Side chains at the interface between a minibinder and a MarR family regulator

The surface that the binder covered on its target, a bacterial MarR family transcriptional regulator, ran across several helices and neighboring loops. It included a nonpolar patch of methionine, phenylalanine and valine, hydroxyl groups from serine and threonine, and a helix face rich in lysine. All effects on binding described here, like the structures behind them, were predicted by computation and not measured.

The target sequence was: MSTRFTQRGTPLVESQSLQLIQSTSQVNNIITKYISKRLVEKGYTSLTPSLLSFLSILECGVNYGAEIARNLGVTRQMVAKTVKELCKLQYLEQRDGIGKQKEIVFTETGEYLMADARLLLSDIDEVLNQHLGDEGAEKMIAKITAISDTIDDRLNAK

The starting binder, with 63 residues and two helices, was: SDEESHRLIDELMALYFENQENAGFYAGYRAGGDRERARRTYERMQENERELERILRELNAMD

This is the structural model for those sequences.
Amino acid sequence: MSTRFTQRGTPLVESQSLQLIQSTSQVNNIITKYISKRLVEKGYTSLTPSLLSFLSILECGVNYGAEIARNLGVTRQMVAKTVKELCKLQYLEQRDGIGKQKEIVFTETGEYLMADARLLLSDIDEVLNQHLGDEGAEKMIAKITAISDTIDDRLNAK
Amino acid sequence: SDEESHRLIDELMALYFENQENAGFYAGYRAGGDRERARRTYERMQENERELERILRELNAMD
Repeated sequence: MSTRFTQRGTPLVESQSLQLIQSTSQVNNIITKYISKRLVEKGYTSLTPSLLSFLSILECGVNYGAEIARNLGVTRQMVAKTVKELCKLQYLEQRDGIGKQKEIVFTETGEYLMADARLLLSDIDEVLNQHLGDEGAEKMIAKITAISDTIDDRLNAK
Repeated sequence: SDEESHRLIDELMALYFENQENAGFYAGYRAGGDRERARRTYERMQENERELERILRELNAMD
């Protein structure tokens, strides 16, 4: 590895790490916008890309606001406001659990939404497989995951 | 209203996700010595953070 160049910023645009940041951001944005648009066309009202991104972090079973906030790196207040809105849209519901925290789960409509989202992702998976081959996407994703762990361990943990 | 709260929540989450992306760009521009793009990115992040705080206050006032 080489430190690219001078403080003039000339090589920054060509930096591999910047290219990775920009490329992964672009892929994420393209996919999220595509799925959101198709879900709205199917009748899932008011489902914006940002709300879809929020829903995509949730697990199929029970979710808790504190865990969502930790996973997103966002305040519990923002989670509470967003969950309340998704409950108004009838994609989520809150219910009393055994503990003091309310349980956050998908409604029947929310489960249909996520099932339809998975079908749309399956179409995208076919494009990836055609371009990269049967194992190519899996290997690429594994390498990206490994790099993320390595960067966090080597550069941020100390 | 329900429509206004939805718009505010959507904007809130959109600004949050934008700043997650901006943090990566800022770090890259800083490390590469592109002070102008780093400055512009940092200023945008600060503007977004102020807007996030404004939106949260507005949502709290509606409760």

Each round made one replacement in the best design so far, called the reference, and compared the variant with it.

The first round was Y29F, in the binder's first helix, where Tyr29 rested against target Leu18. Predicted affinity was essentially unchanged, and the starting design remained the reference. Phe29 kept the contact with Leu18, which suggested that the ring sufficed without its hydroxyl group.

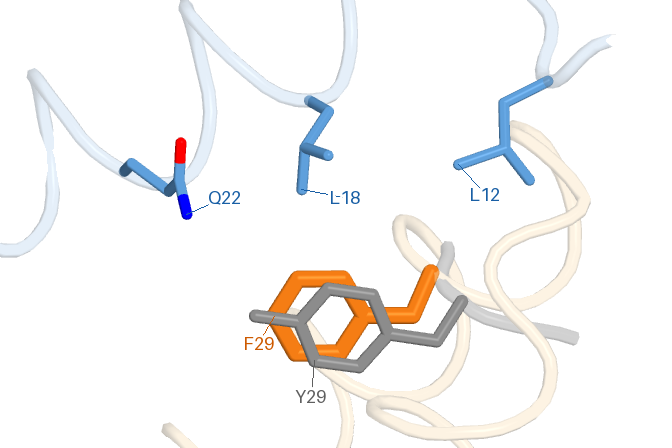
Y29F is shown with the old side chain in gray, the new one in orange, and target Leu12, Leu18 and Gln22 in blue. Throughout, dashed lines are the polar contacts of just the one model drawn; the discussion ignores those that don't recur across predictions.

Next came I9V, where binder Ile9 lay against target Lys81, Thr82 and Glu85. Predicted affinity was much higher, and this variant became the reference. Val9 touched the same residues, while binder His6 gained a backbone hydrogen bond with target Glu85. Removing one carbon may have let the helices settle together more comfortably.

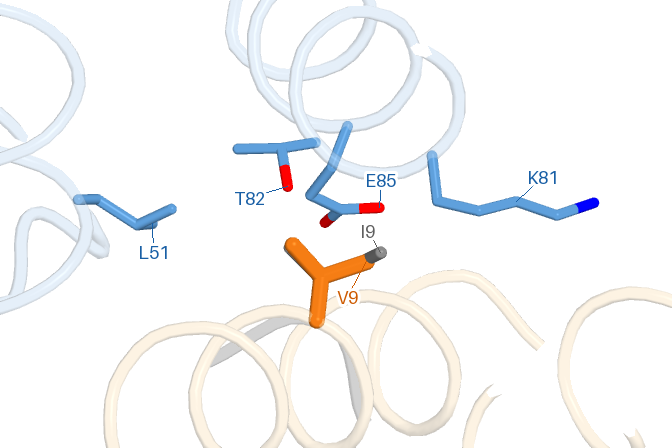
I9V is shown with target Leu51, Lys81, Thr82 and Glu85.

D63E lengthened the binder's C-terminal residue, an aspartate that only grazed target Lys81 and Lys84 in this reference. The replacement was predicted to be harmless, but was not kept. Glu63 formed salt bridges with both lysines, perhaps with too little benefit to outweigh the cost of ordering a more flexible side chain.

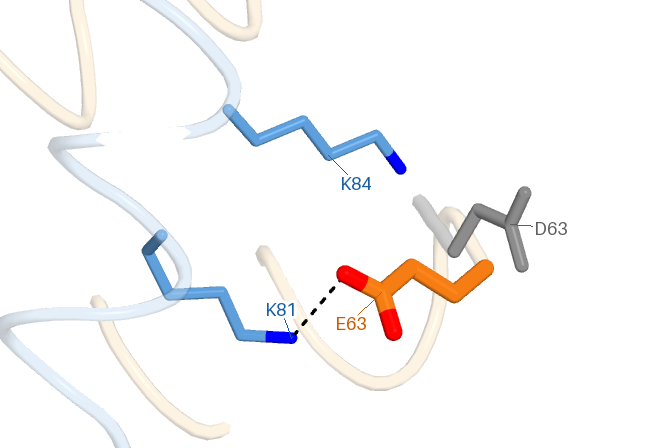
D63E appears beside target Lys81 and Lys84.

Y16V removed a ring from the first helix. Binder Tyr16 had hydrogen bonded to the backbone of target Leu72 and Gly73 and lain against Gly73, Val74 and Met78. The replacement was predicted to be helpful and was carried forward. Val16 touched only Val74, but binder Phe17 now reached target Phe54, and binder Gln20 and Glu21 gained hydrogen bonds to the target's Leu72 backbone and Ser25, respectively. The smaller residue probably allowed its neighbors a better fit.

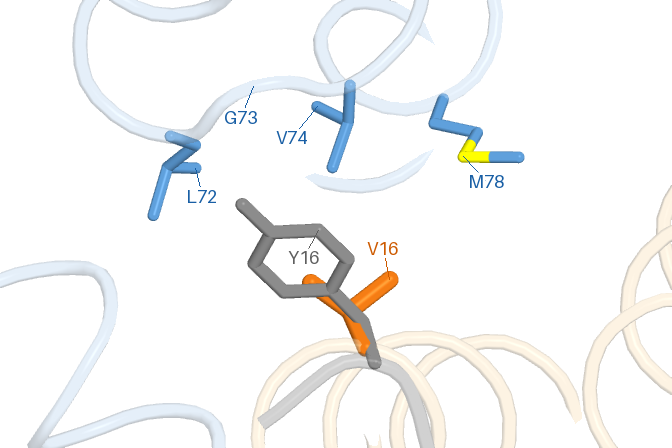
Y16V is drawn with target Leu72, Gly73, Val74 and Met78.

G32Q added a side chain late in the first helix, where Gly32 had only brushed target Val13. Predicted affinity hardly moved, so the reference stood. Gln32 contacted target Glu14 and Ser15, hydrogen bonding to the latter's backbone, and binder Arg37 formed a salt bridge with Glu14. Contacts lost by binder Phe17, Glu21 and Phe25 may have offset those gains.

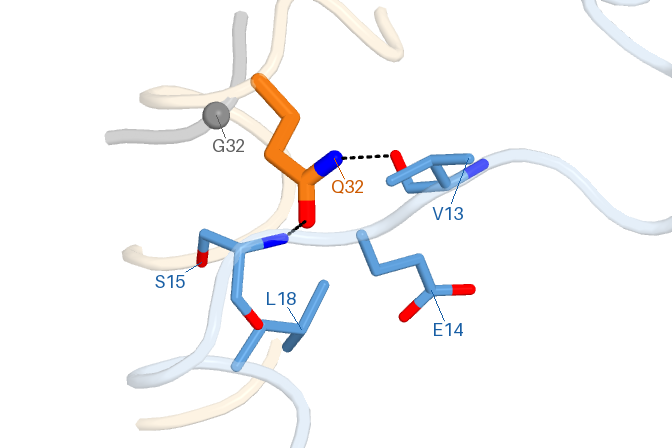
G32Q is shown near target Val13, Glu14, Ser15 and Leu18.

In the second helix, L56F enlarged a leucine that sat against target Gln77 and Met78. The predicted effect was neutral, and leucine stayed. Phe56 also reached target Lys81, but binder Leu52 lost contact with Met78 and binder Asn60 lost its hydrogen bond to Gln77. The ring seemed to trade some interactions for others.

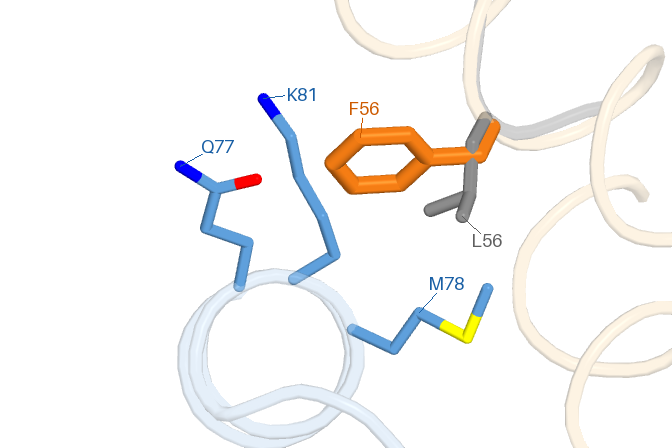
L56F appears with target Gln77, Met78 and Lys81.

D10Y replaced a first-helix aspartate that lay against target Thr48 and hydrogen bonded to both Thr48 and Ser50. Predicted affinity was far lower, and the variant was dropped. Tyr10 touched target Thr48 and Leu51 and kept a backbone hydrogen bond to Ser50, but the side-chain hydrogen bonds were gone. A bulky ring was apparently a poor partner for these hydroxyl groups.

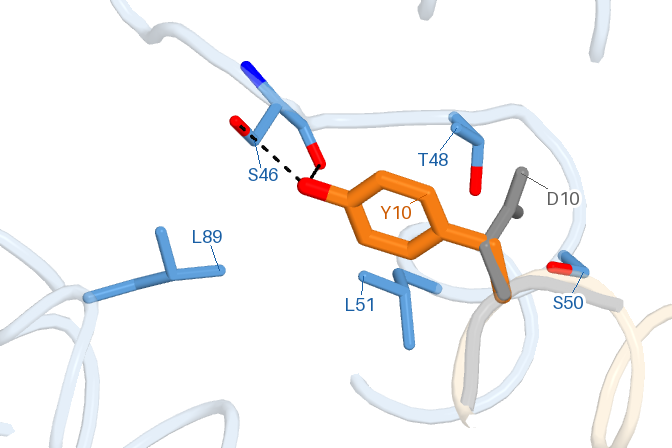
D10Y is drawn among target Ser46, Thr48, Ser50, Leu51 and Leu89.

V9F returned to binder position 9, where valine nestled against target Lys81, Thr82 and Glu85. It was predicted to be very harmful, and valine remained. The variant could not be placed reliably on the target, so its contacts were uncertain. Crowding was a plausible cause, consistent with valine also having outperformed the larger isoleucine.

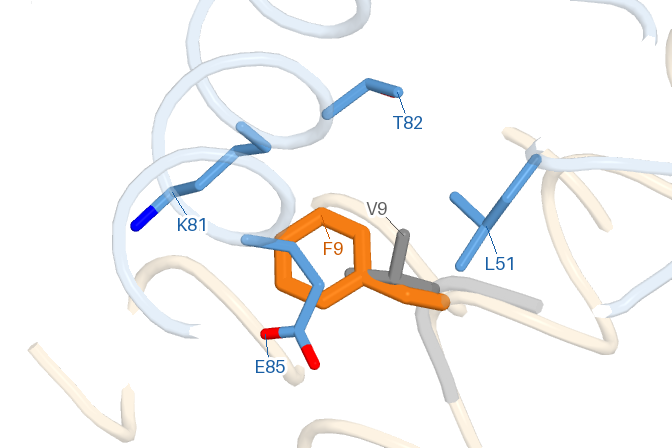
V9F is shown with target Leu51, Lys81, Thr82 and Glu85.

F17Q changed the middle of the first helix, where Phe17 touched target Ser50, Ser53, Phe54, Ile57 and Leu72. The variant had much lower predicted affinity and was set aside. Gln17 made only glancing contact with the serines, and binder His6 and Phe25 also lost interactions. A polar amide probably could not cover this largely nonpolar patch as the ring had.

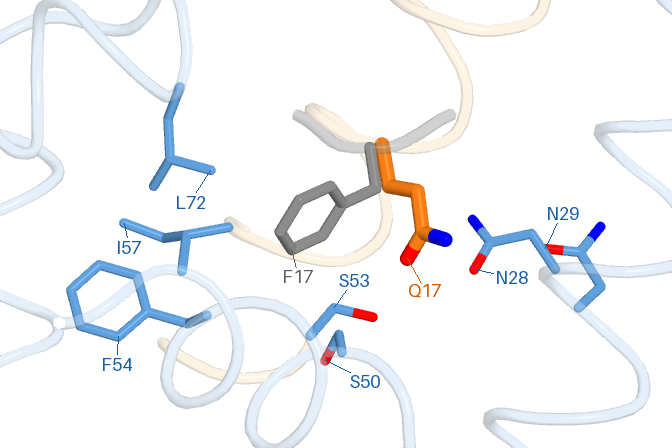
F17Q appears with target residues including Ser50, Ser53, Phe54, Ile57 and Leu72.

D63P revisited the binder's terminal aspartate, which in the current reference formed salt bridges with target Lys81 and Lys84. This replacement was predicted to be strongly harmful and was discarded. Pro63 had no stable contact with the target, and binder Val9, Glu21 and Phe25 lost contacts too. Since glutamate had been tolerated, the missing side-chain charge was a likely cause, although proline's rigid backbone may have contributed.

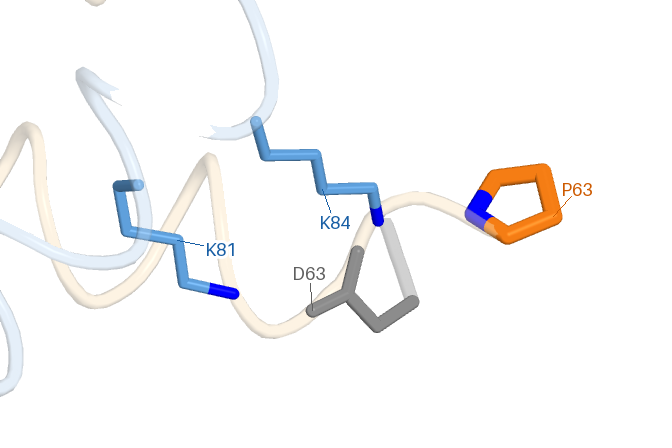
D63P is drawn beside target Lys81 and Lys84.

With L12F, a ring replaced the first-helix leucine that leaned on target Met78. Predicted affinity was lower, so Leu12 was retained. Phe12 still touched Met78, while binder Leu52 no longer did. The ring may have fitted poorly around the methionine, but the lost contact alone was no explanation, since L56F had shed it without penalty.

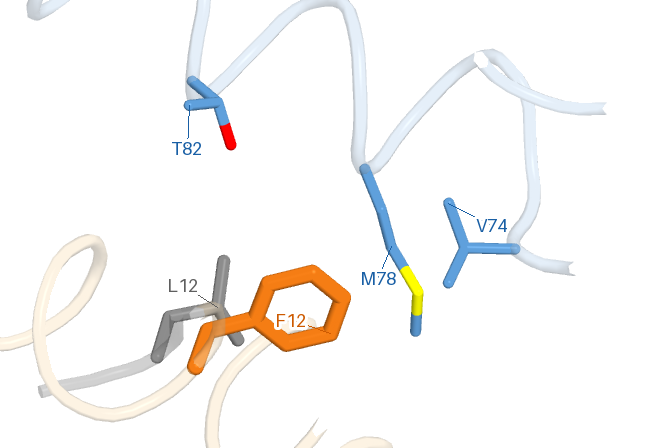
L12F is shown with target Val74, Met78 and Thr82.

D10S shortened the binder aspartate that hydrogen bonded to target Thr48 and Ser50. It was predicted to be harmless, leaving the reference as it was. Ser10 preserved the packing and hydrogen bond with Thr48, along with the backbone bond to Ser50. Taken with the tyrosine result, this suggested that compact size and hydrogen bonding mattered more here than charge.

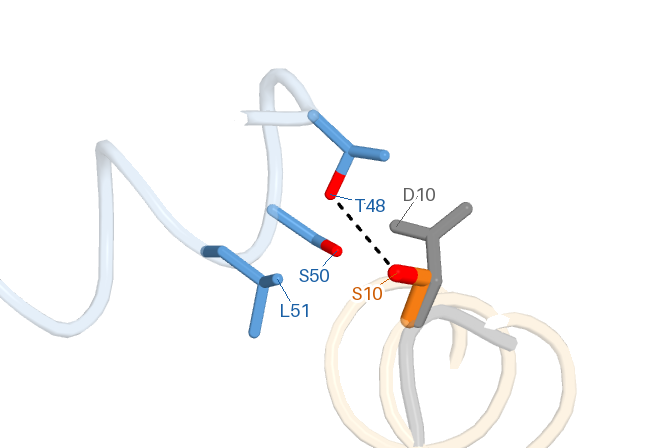
D10S appears beside target Thr48, Ser50 and Leu51.

G32A put a methyl group on binder Gly32, which lay just within reach of target Val13. Predicted affinity stayed about level, and glycine was kept. Ala32 merely skimmed target Leu12 and Ser15. With glutamine also tolerated, this position appeared to place few demands on its side chain.

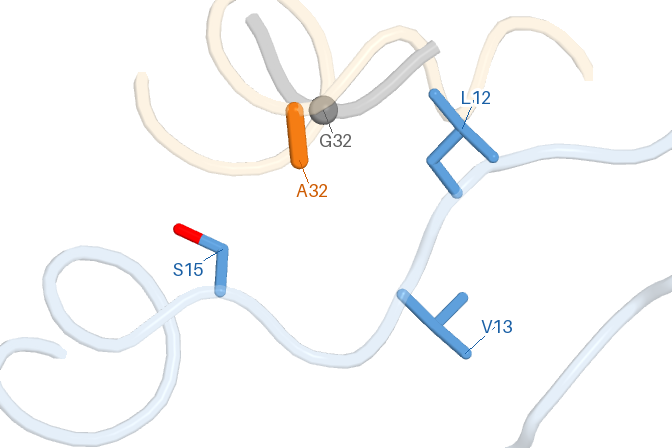
G32A is drawn near target Leu12, Val13 and Ser15.

Near the end of the second helix, L59V trimmed a leucine that rested on target Lys81. The replacement was predicted to be harmful and was not adopted. Val59 still touched Lys81, while binder Leu52 lost contact with target Met78. These contacts did not clearly explain the result; valine's shorter reach or weaker preference for helices may have mattered.

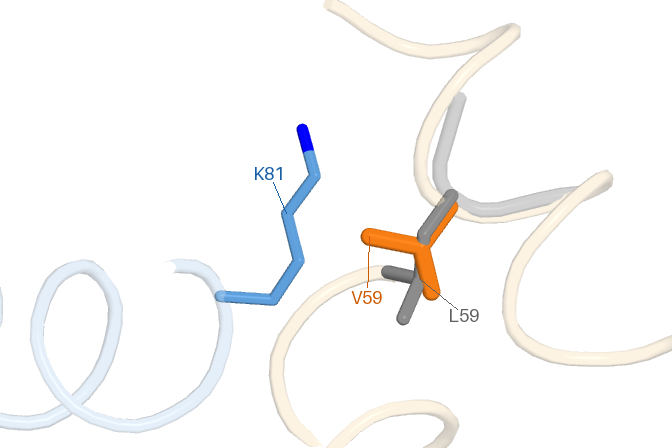
L59V is shown next to target Lys81.

L52M exchanged a second-helix leucine in contact with target Met78 for an unbranched side chain. Predicted affinity was higher, making this the new reference. Met52 itself scarcely reached Met78, while binder Leu56 gained contact with target Lys81 and binder Asn60 lost its hydrogen bond to target Gln77. The flexible methionine may have let the helix shift favorably, though the contacts gave no clear answer.

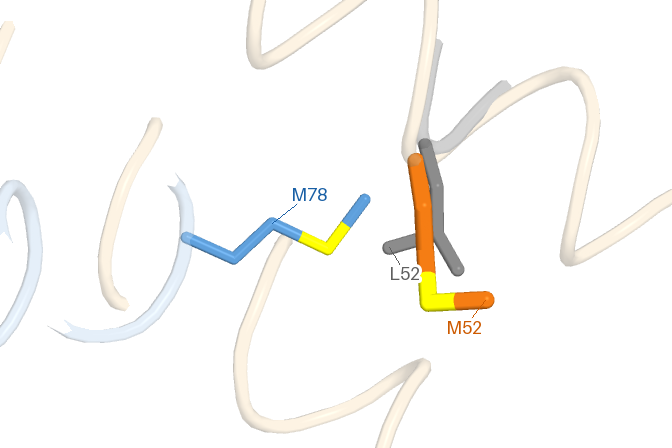
L52M appears alongside target Met78.

G24I placed a branched side chain in the first helix, where Gly24 had made faint contact with target Ile21. Predicted affinity came out lower, and the reference held. Ile24 pressed against Ile21 and binder Asn60 regained its bond to target Gln77, but binder Phe25 lost contact with target Ser25. The added bulk possibly hindered close approach of the helix.

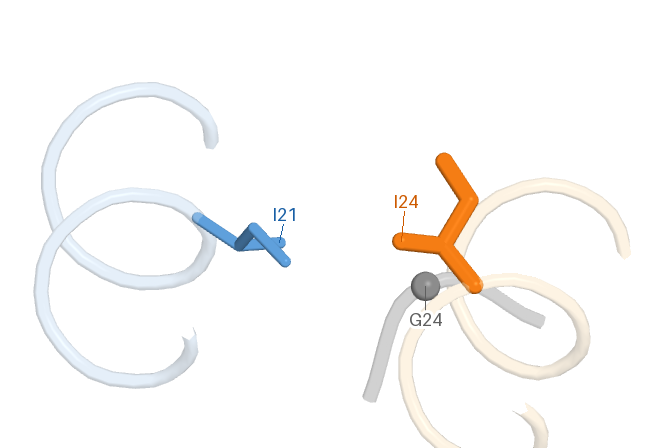
G24I is drawn with target Ile21.

M13N put an amide in place of binder Met13, which lay against target Ser50, Phe54 and Thr82. The replacement was predicted to be harmless but was not carried forward. Asn13 still touched Ser50 and Phe54 and added a hydrogen bond to the Ser50 backbone. That bond may have compensated for losing the Thr82 contact, for losses at binder Ser5 and Phe17, and for binder Arg35 approaching the like-charged target Arg8.

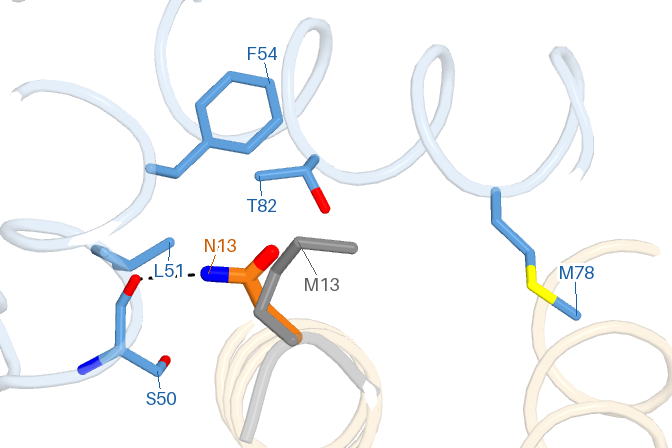
M13N is shown among target Ser50, Leu51, Phe54, Met78 and Thr82.

The best design overall carried I9V/Y16V/L52M. Its predicted affinity was much higher than that of the starting binder, and its interface was modelled with confidence.

Its sequence was: SDEESHRLVDELMALVFENQENAGFYAGYRAGGDRERARRTYERMQENEREMERILRELNAMD

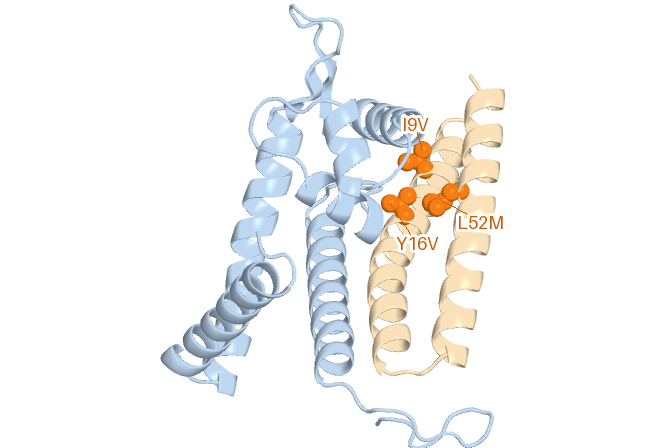
The whole final complex is shown with the target in pale blue, the binder in pale orange, and the I9V/Y16V/L52M side chains as orange spheres.

Taken together, the predictions favored a binder whose first helix carried most of the interface with carefully sized side chains. They preferred valine at position 9, against target Lys81, Thr82 and Glu85, and at position 16, against target Val74. They favored an aromatic ring at position 17 for the patch around target Phe54, and a small hydrogen-bonding residue, aspartate or serine, at position 10 beside target Thr48. Along the target helix bearing Met78, Lys81 and Lys84, they favored leucine at binder positions 12 and 59, methionine at 52 and an acidic residue at 63.

Binder positions 13, 29, 32 and 56 tolerated the alternatives tried, and extra contacts did not by themselves raise predicted affinity. The choices to avoid, according to the predictions, were aromatic bulk at binder positions 9, 10 and 12, isoleucine in place of Gly24, a polar amide in place of Phe17, a shorter side chain at 59, and proline in place of the terminal acidic residue.